The starting design was a 65-residue minibinder that laid its first strand alongside a strand of its target, 6-carboxy-5,6,7,8-tetrahydropterin synthase from Pseudobdellovibrionaceae, and rested a helix against the neighbouring surface. All structures and binding effects described here were computed, and none was measured.

Target sequence: MDNGSDPRCRRRNKHQMMIVLTYEFSSAHLYHQKTWSTQKNKEVFGKCYTEHGHGHNYKLQLEIEIGDAYPEPALAAIQKTVKPVISKIDHTHLNFDVPYFKDIIPTTENISLYLKDQVVLPAPYQLKLLRLFEMDSIFVELTI

Starting binder: GIKLEVILRMNREIPSKKTGEIITVTLEMSSDGEVTEEEEKKLAKEVKKMYKILEKLMEKIEKKN

Here is the predicted structure of the unmutated complex.
């Protein structure tokens, strides 16, 4: 029987150290299916359809498990990996400047999936949660 | 540009012997902006202090549990 009730073992064996990184960046996007008429695009996307697109101030939260010990230089290594991913989309028009979004509509859901795919953390750190805010009250959350 | 906030979160769990519910003790500290390797060395010392505080807290909780 695994004796998790031993206070000494429980305290020493728990991997309860998390780093939460919150990045703010800005990107423009357009909700537009190129193969549809203007009328159909307006019917499907409604308020999110514009011919010119519009910008958002996104907030990205990453919850990263790093374990009970604080191995140097965990935070510096993680930042070095993550910042370039965000830099590629910050101050861009997603539809035109990011090849992934040439044929994929950059909804908040699709942007979150893109970011999840692009953020590759150095071992042994594990991404446990990704949350992308389009607005403080509107977000997508991916549990990993 | 790109703004960054960093939160370091430390958790410990202990089951309550009275109710069986999980007691979670959480300590957090935060930093604004990117953290250099030199700054991280200082942060690591603060993390060790927080671990000591957390362990003392867990001992008190365990004695009363």

Along the binder's strand, Lys3, Glu5, Ile7, Arg9 and Asn11 made backbone hydrogen bonds with target Glu24, Thr22, Val20, Met18 and Gln16, respectively. The alternating binder residues, Ile2, Leu4, Val6, Leu8 and Met10, pressed their side chains into a largely hydrophobic stretch of the target. From the binder's helix, Glu40, Ala44 and Val47 gathered around target Tyr70. Below, residues belong to the binder unless identified as the target's.

## Mutant 1: E40R

E40R scored far below the starting design, the first incumbent. Glu40 had hydrogen-bonded to target Tyr70 and to the backbone of target Ala74, Leu75 and Ala76, whereas the mutant could not be placed reliably. A carboxylate suits the exposed backbone amides near the start of a helix, and arginine, itself a hydrogen-bond donor, probably could not fill that role.

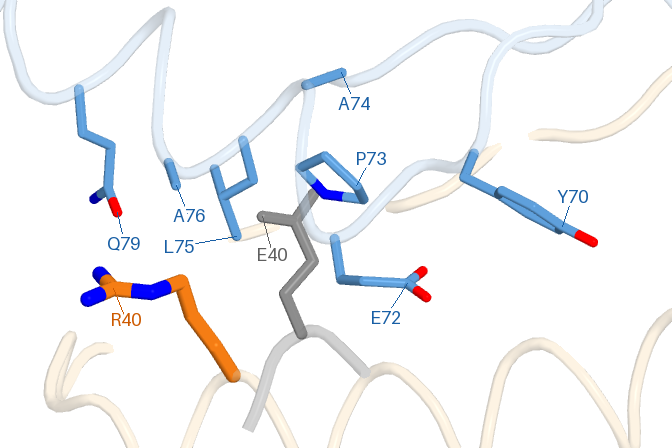
E40R beside target Tyr70, Ala74, Leu75 and Ala76, with the old side chain gray, the new one orange and target residues blue. Dashes in these pictures mark polar contacts in a single prediction; the description keeps to bonds found in a majority of the models.

## Mutant 2: G1E/I2N/M10N/E37V

Predicted affinity was much lower for G1E/I2N/M10N/E37V, and no dependable pose emerged. Ile2 had nestled among target Tyr23, Ile86, Ser87 and Asp90, and Met10 against target Met17, while Gly1 and Glu37 only grazed the surface. Replacing two hydrophobic contacts with polar asparagines is the likeliest cause, though their effects cannot be separated.

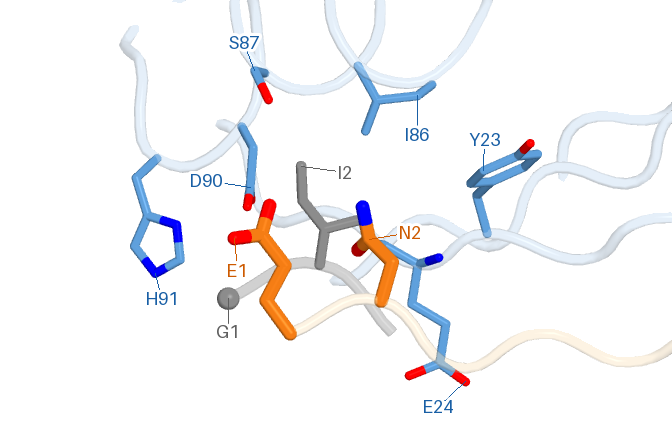
I2N and G1E near target Tyr23, Glu24, Ile86 and Asp90.

## Mutant 3: E13Q

E13Q scored level with the incumbent and was not kept. Glu13 had no lasting contact, and glutamine merely brushed target Asn13, so the charge here seemed to matter little.

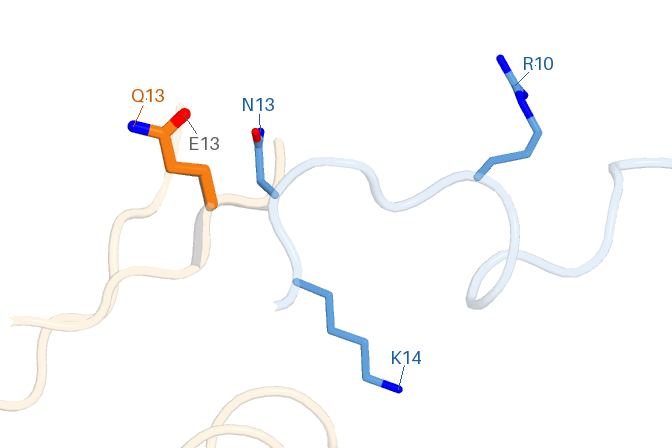
E13Q with target Arg10, Asn13 and Lys14.

## Mutant 4: K3I/V6T/L8K/E37D

K3I/V6T/L8K/E37D came out far behind in the prediction, with its position unresolved. Val6 had touched target Leu21 and Leu75, and Leu8 had sat among target Met17, Ile19 and Tyr70. Burying a hydroxyl and a charge in these greasy sites was plausibly costly, although the other substitutions may have contributed.

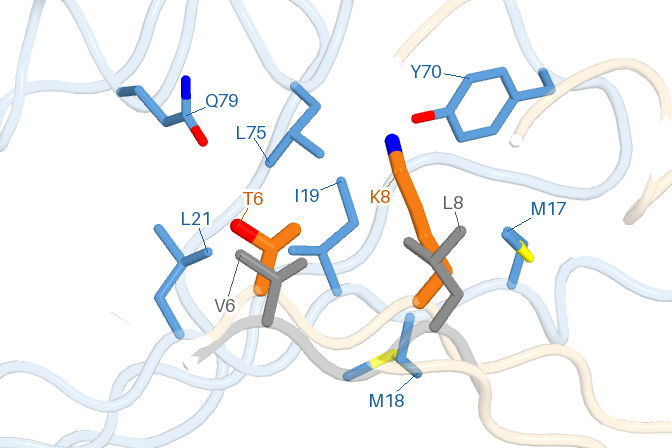
V6T and L8K laid onto the earlier design's pose, near target Met17, Ile19, Leu21 and Leu75.

## Mutant 5: L8Q

With L8Q alone, the modelled interaction got much weaker. No trustworthy arrangement replaced leucine's contacts with target Met17, Ile19 and Tyr70. Glutamine is comparable in size but ends in a polar amide, which suggests that this site needed a nonpolar occupant.

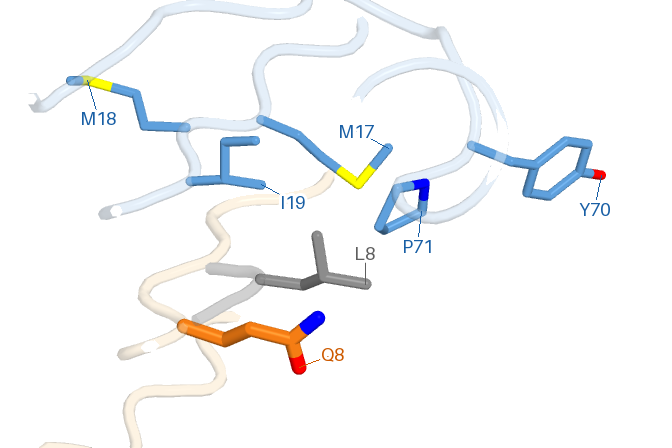
L8Q among target Met17, Ile19 and Tyr70.

## Mutant 6: P15M/V35L/A44T/E62F

P15M/V35L/A44T/E62F was greatly inferior by the score and had no convincing placement. Val35 had contacted target Leu75 and, through its backbone, target Gln79, while Ala44 lay against target Tyr70. Pro15 and Glu62 had no steady target partners. Crowding at the two contact positions is one possibility, and a disturbed binder fold is another.

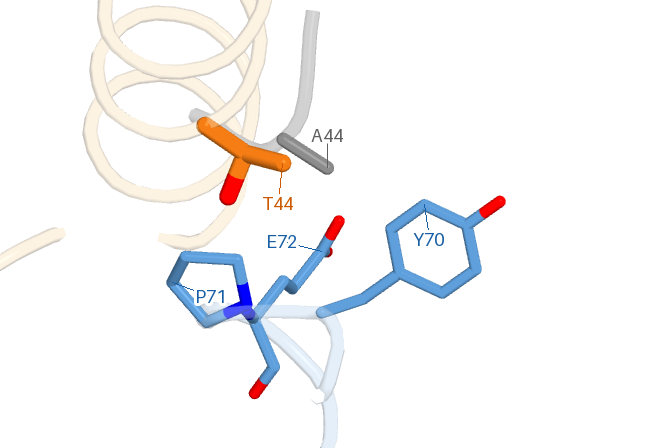
A44T beside target Tyr70, Pro71 and Glu72.

## Mutant 7: L4F/L8M/K41R/E55D

The combination L4F/L8M/K41R/E55D scored below the incumbent, and its pose was uncertain. Leu4 had fitted between target Leu21, Tyr23 and Gln79, where a rigid ring may have been awkward. Lys41 and Glu55 were peripheral, but Leu8 changed too, so the loss cannot be assigned to phenylalanine.

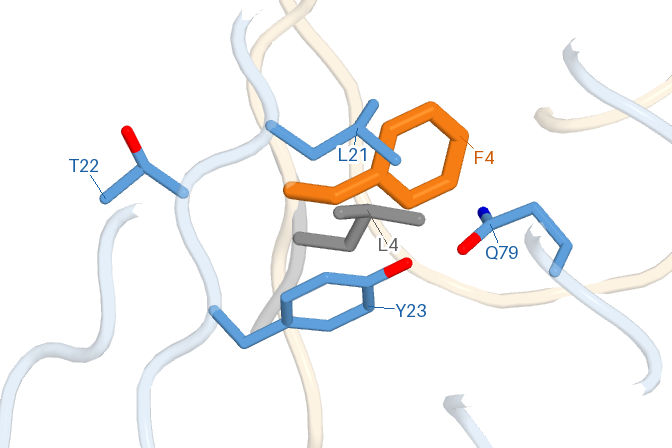
L4F near target Leu21, Tyr23 and Gln79.

## Mutant 8: L4M/E5L/L8M/A44I

Predicted affinity was about unchanged for L4M/E5L/L8M/A44I, so the incumbent stayed. In a shifted pose, Met4 contacted target Tyr23 and Gln79, Met8 met target Met17 and Pro71, and Ile44 reached target Glu72, Leu75 and Ala76. Leu5 preserved the backbone bond to target Thr22. Gains such as a hydrogen bond from Arg12 to target His15 may have offset losses such as Glu34's salt bridge with target Lys83. Flexible, nonpolar methionine appeared tolerable at both leucine sites in this combination.

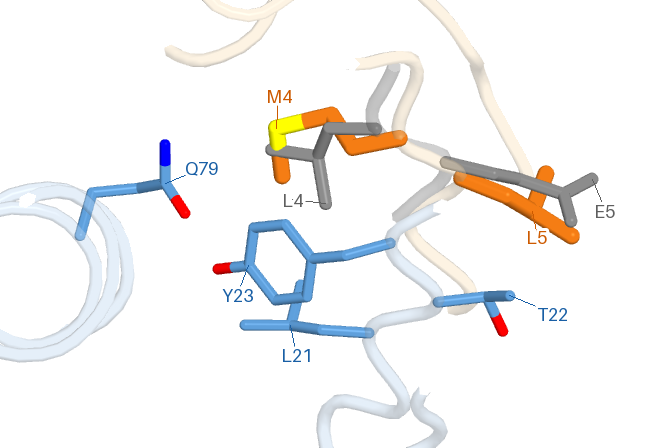
L4M and E5L with target Leu21, Thr22, Tyr23 and Gln79.

## Mutant 9: L43F

L43F came out behind in the prediction. Leu43 had only skimmed target Tyr70 and Leu75. Phenylalanine made fuller contact with that tyrosine, but Leu8 lost touch with target Ile19, so the added bulk may have come at the expense of neighbouring packing.

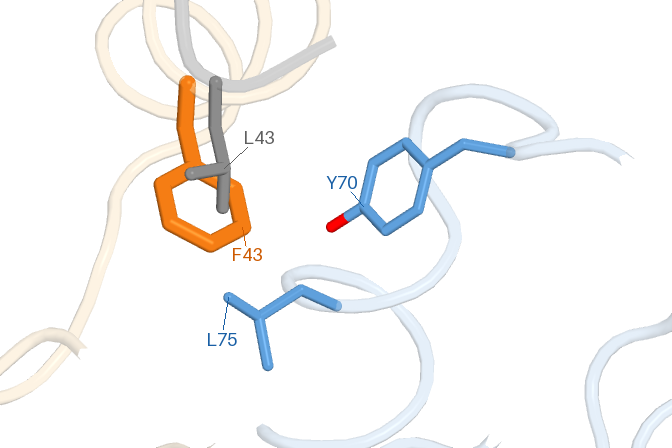
L43F beside target Tyr70 and Leu75.

## Mutant 10: L4I

The modelled interaction got weaker with L4I, and the binder's placement became unreliable. Isoleucine matches leucine in size but branches closer to the backbone. The site formed by target Leu21, Tyr23 and Gln79 therefore seemed sensitive to shape as well as hydrophobicity.

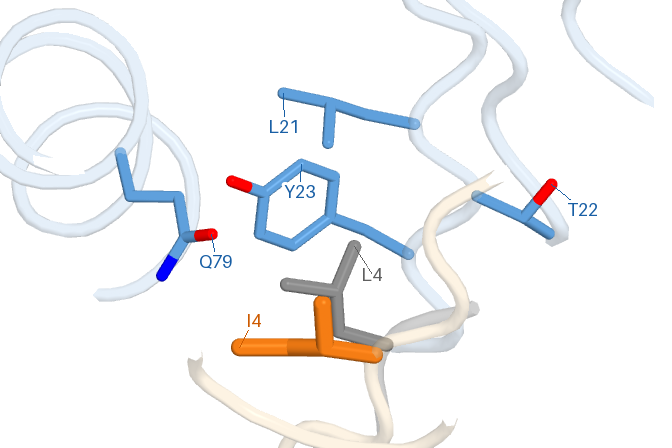
L4I among target Leu21, Tyr23 and Gln79.

## Mutant 11: I2F

I2F scored far below the incumbent and yielded no credible pose. The hollow that held Ile2, lined by target Tyr23, Ile86, Ser87 and Asp90, was probably too tight for an aromatic ring.

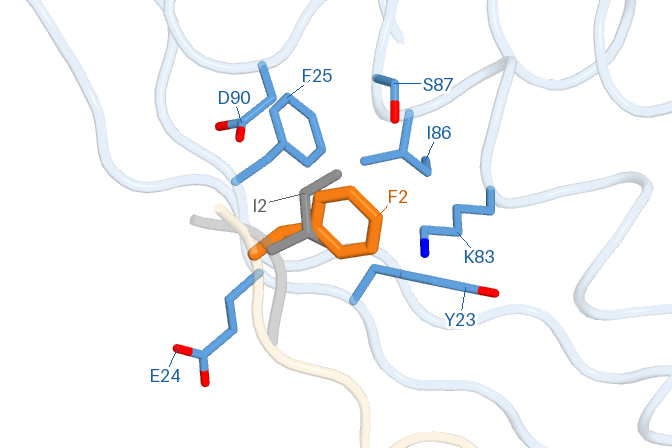
I2F near target Tyr23, Ile86, Ser87 and Asp90.

## Mutant 12: L8T/A44I/M58I/E59D

By the score, L8T/A44I/M58I/E59D was far inferior, and its docking was unresolved. Met58 and Glu59 had made no steady contact, and A44I had been tolerated in another combination. Suspicion thus falls on threonine, which is shorter and more polar than the leucine that had reached target Met17, Ile19 and Tyr70.

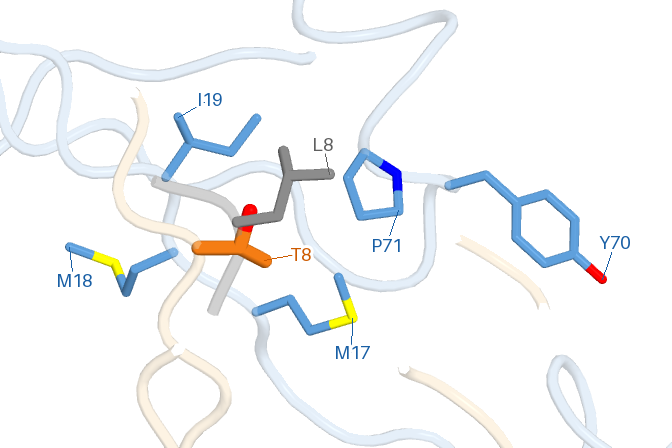
L8T with target Met17, Ile19 and Tyr70.

## Mutant 13: R12K

R12K lowered the predicted affinity. Arg12 had lightly touched target Gln16, whereas lysine settled against target His15. Lys41 gained contact with target Glu72, but Val47 came away from target Met17 and Tyr70. Although the charge was conserved, the lost hydrophobic packing may have outweighed the gains.

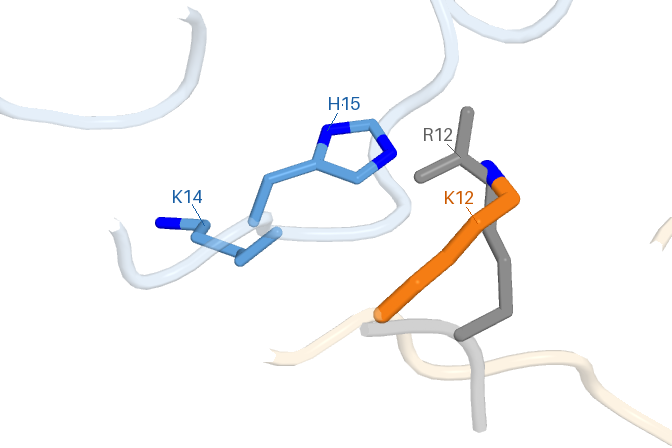
R12K near target Lys14 and His15, with the old binder laid onto the new pose.

## Mutant 14: A44E

A44E came out far ahead in the prediction and became the incumbent. Alanine had rested on target Tyr70, but the pose shifted and glutamate lay against target Ala76. Arg9 gained a salt bridge with target Glu63, Ile7 packing with target Val20, and Leu8 packing with target Pro71. In exchange, Ile2, Leu4 and Leu8 lost contact with target Ser87, Gln79 and Ile19, respectively.

Glu44 also sat close to the like charge of target Glu72, so its own contacts do not explain the gain. The benefit more probably arose from the reseating of the whole interface.

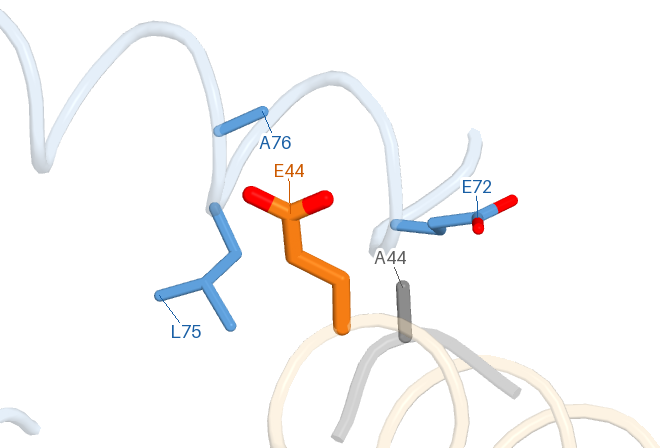
A44E near target Glu72, Leu75 and Ala76, with the old binder laid onto the new pose.

## Mutant 15: E5D/V6T/Y51F/E55Q

Added to the A44E incumbent, E5D/V6T/Y51F/E55Q made the modelled interaction much weaker and left the pose in doubt. Threonine again brought a hydroxyl to Val6's hydrophobic site, and aspartate generally suits strands poorly. Tyr51, which had lain against target Met17, Tyr70 and Pro71, lost its hydroxyl. Any of these could have mattered.

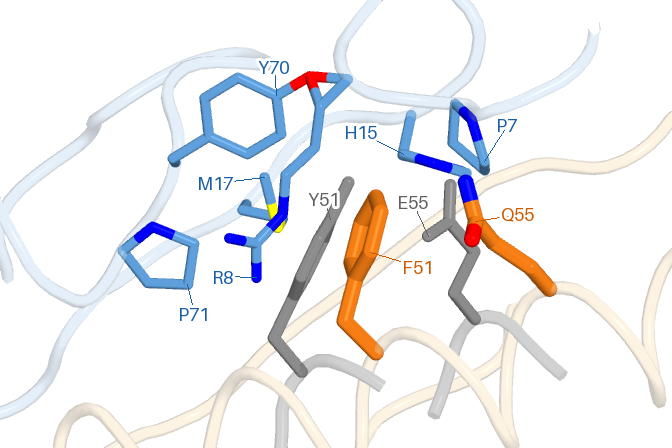
Y51F and E55Q laid onto the earlier design's pose, near target His15, Met17, Tyr70 and Pro71.

## Mutant 16: E39D

E39D roughly tied with the incumbent in the prediction and was not carried forward. Neither side chain held a steady contact with the target, which presumably explains the indifference.

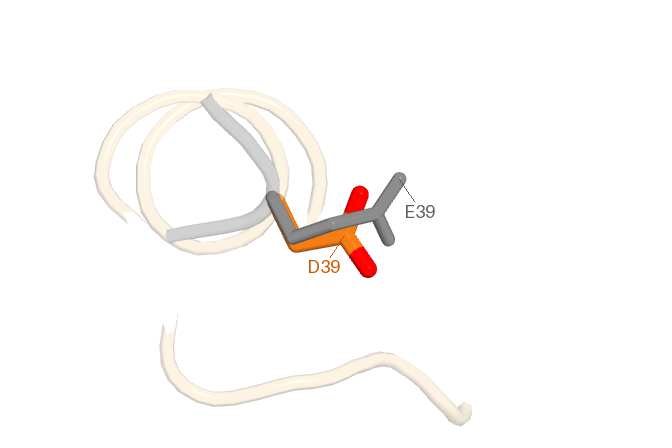
E39D, with no target residue close enough to be drawn.

## Mutant 17: I2V/I7M/N11H/E55I

I2V/I7M/N11H/E55I left predicted affinity about the same, and the incumbent remained. Val2 retained the contacts with target Tyr23, Ile86 and Asp90, suggesting that a smaller aliphatic residue could serve. Met7 and His11 kept their backbone bonds, and Ile55 stayed peripheral. New packing of His11 with target Gln16 and of Leu8 with target Ile19 brought no net benefit.

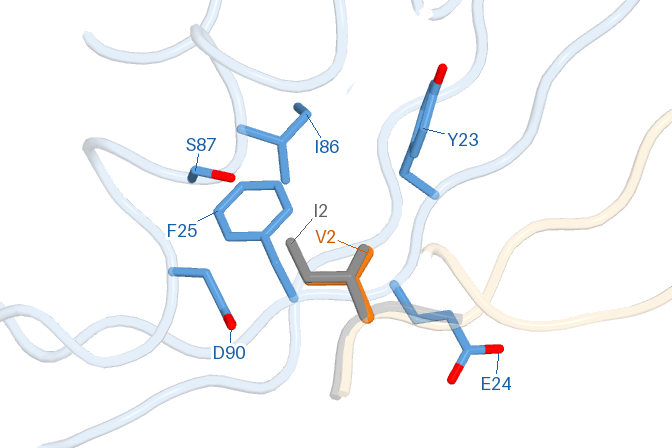
I2V among target Tyr23, Ile86 and Asp90.

## Mutant 18: L4Y/L8F/R9K/K48Q

L4Y/L8F/R9K/K48Q fell far behind in the prediction and could not be positioned with confidence. Aromatic rings may have overfilled both leucine sites. The mutant also altered Arg9, the salt-bridge partner of target Glu63, and removed the charge of Lys48 beside target Glu72, so no single cause can be identified.

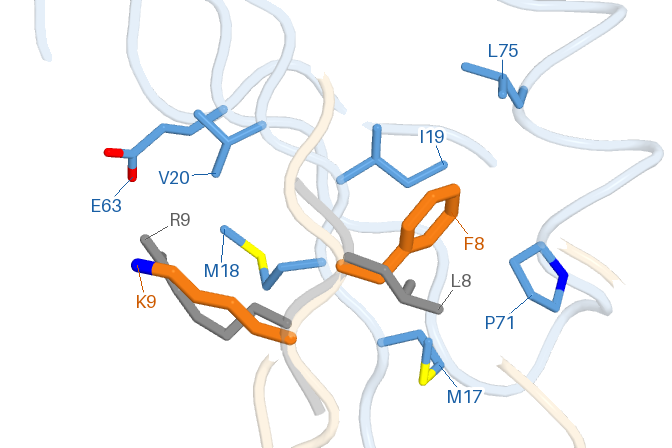
L8F and R9K near target Met17, Met18, Glu63 and Pro71.

## Mutant 19: K3H/I7T/N11T/V47L

K3H/I7T/N11T/V47L scored above the incumbent and replaced it. His3, Thr7 and Thr11 kept the backbone bonds to target Glu24, Val20 and Gln16, and Leu47 contacted target Pro71 and Leu75 as valine had. Packing was lost between position 7 and target Val20 and between Ile2 and target Tyr23, but Glu44 no longer sat close to the charge of target Glu72. Reduced repulsion, threonine's preference for strands or leucine's longer reach could each have helped, and none was tested alone.

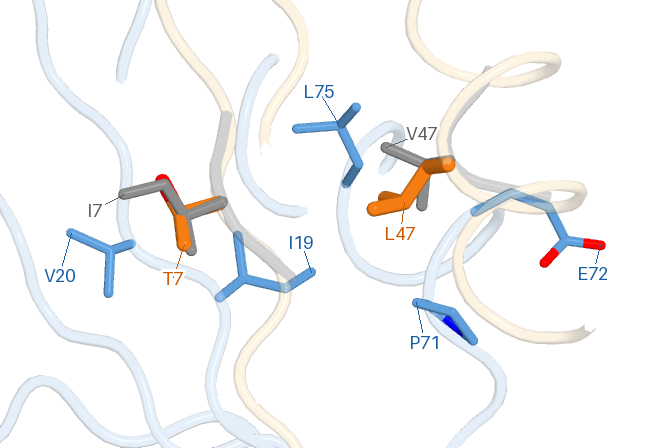
V47L and I7T with target Val20, Pro71 and Leu75.

## The best design

The best design combined A44E with K3H/I7T/N11T/V47L. It scored far above the start, and its interface was predicted with confidence.

Final binder: GIHLEVTLRMTREIPSKKTGEIITVTLEMSSDGEVTEEEEKKLEKELKKMYKILEKLMEKIEKKN

The strand pairing survived, now extended by hydrogen bonds from Arg12 to target Lys14 and His15. The helix sat differently than at the start, with Glu40 forming a salt bridge to target Lys83.

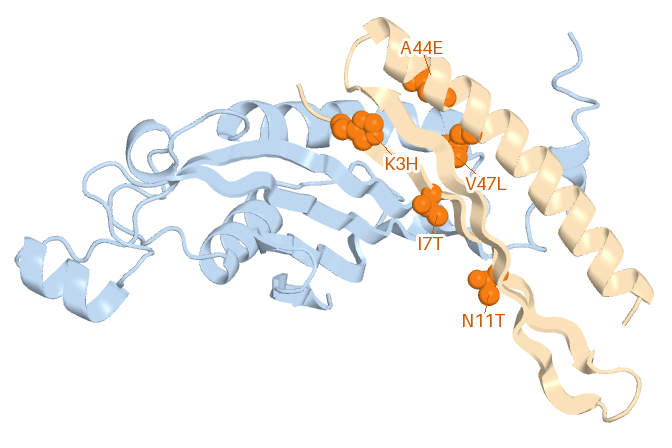
The final complex, with the target pale blue, the binder pale orange and side chains that differ from the start as orange spheres.

## What this target wants

The predictions favor a binder strand paired with the target's backbone from Gln16 to Glu24. Binder positions 3, 5, 7 and 11 accepted different side chains while keeping that pairing, and Arg9 added a salt bridge to target Glu63.

The hydrophobic positions were more demanding. The predictions favor isoleucine or valine at position 2, against target Ile86, and leucine at 4 and 8, against target Tyr23 and Met17 respectively, with methionine a possible alternative. They also support keeping Val6 and Met10 nonpolar, although those changed only in combinations.

On the helix, they favor glutamate at 40 and 44, an aliphatic residue at 47 against target Pro71 and Leu75, and, more tentatively, Tyr51 near target Tyr70. They argue against polar residues on the strand's hydrophobic face, aromatic rings at 2 and 43 and probably at 4 and 8, and arginine at 40. Even the conservative L4I and R12K lowered predicted affinity, so matching a residue's chemical class was not always enough.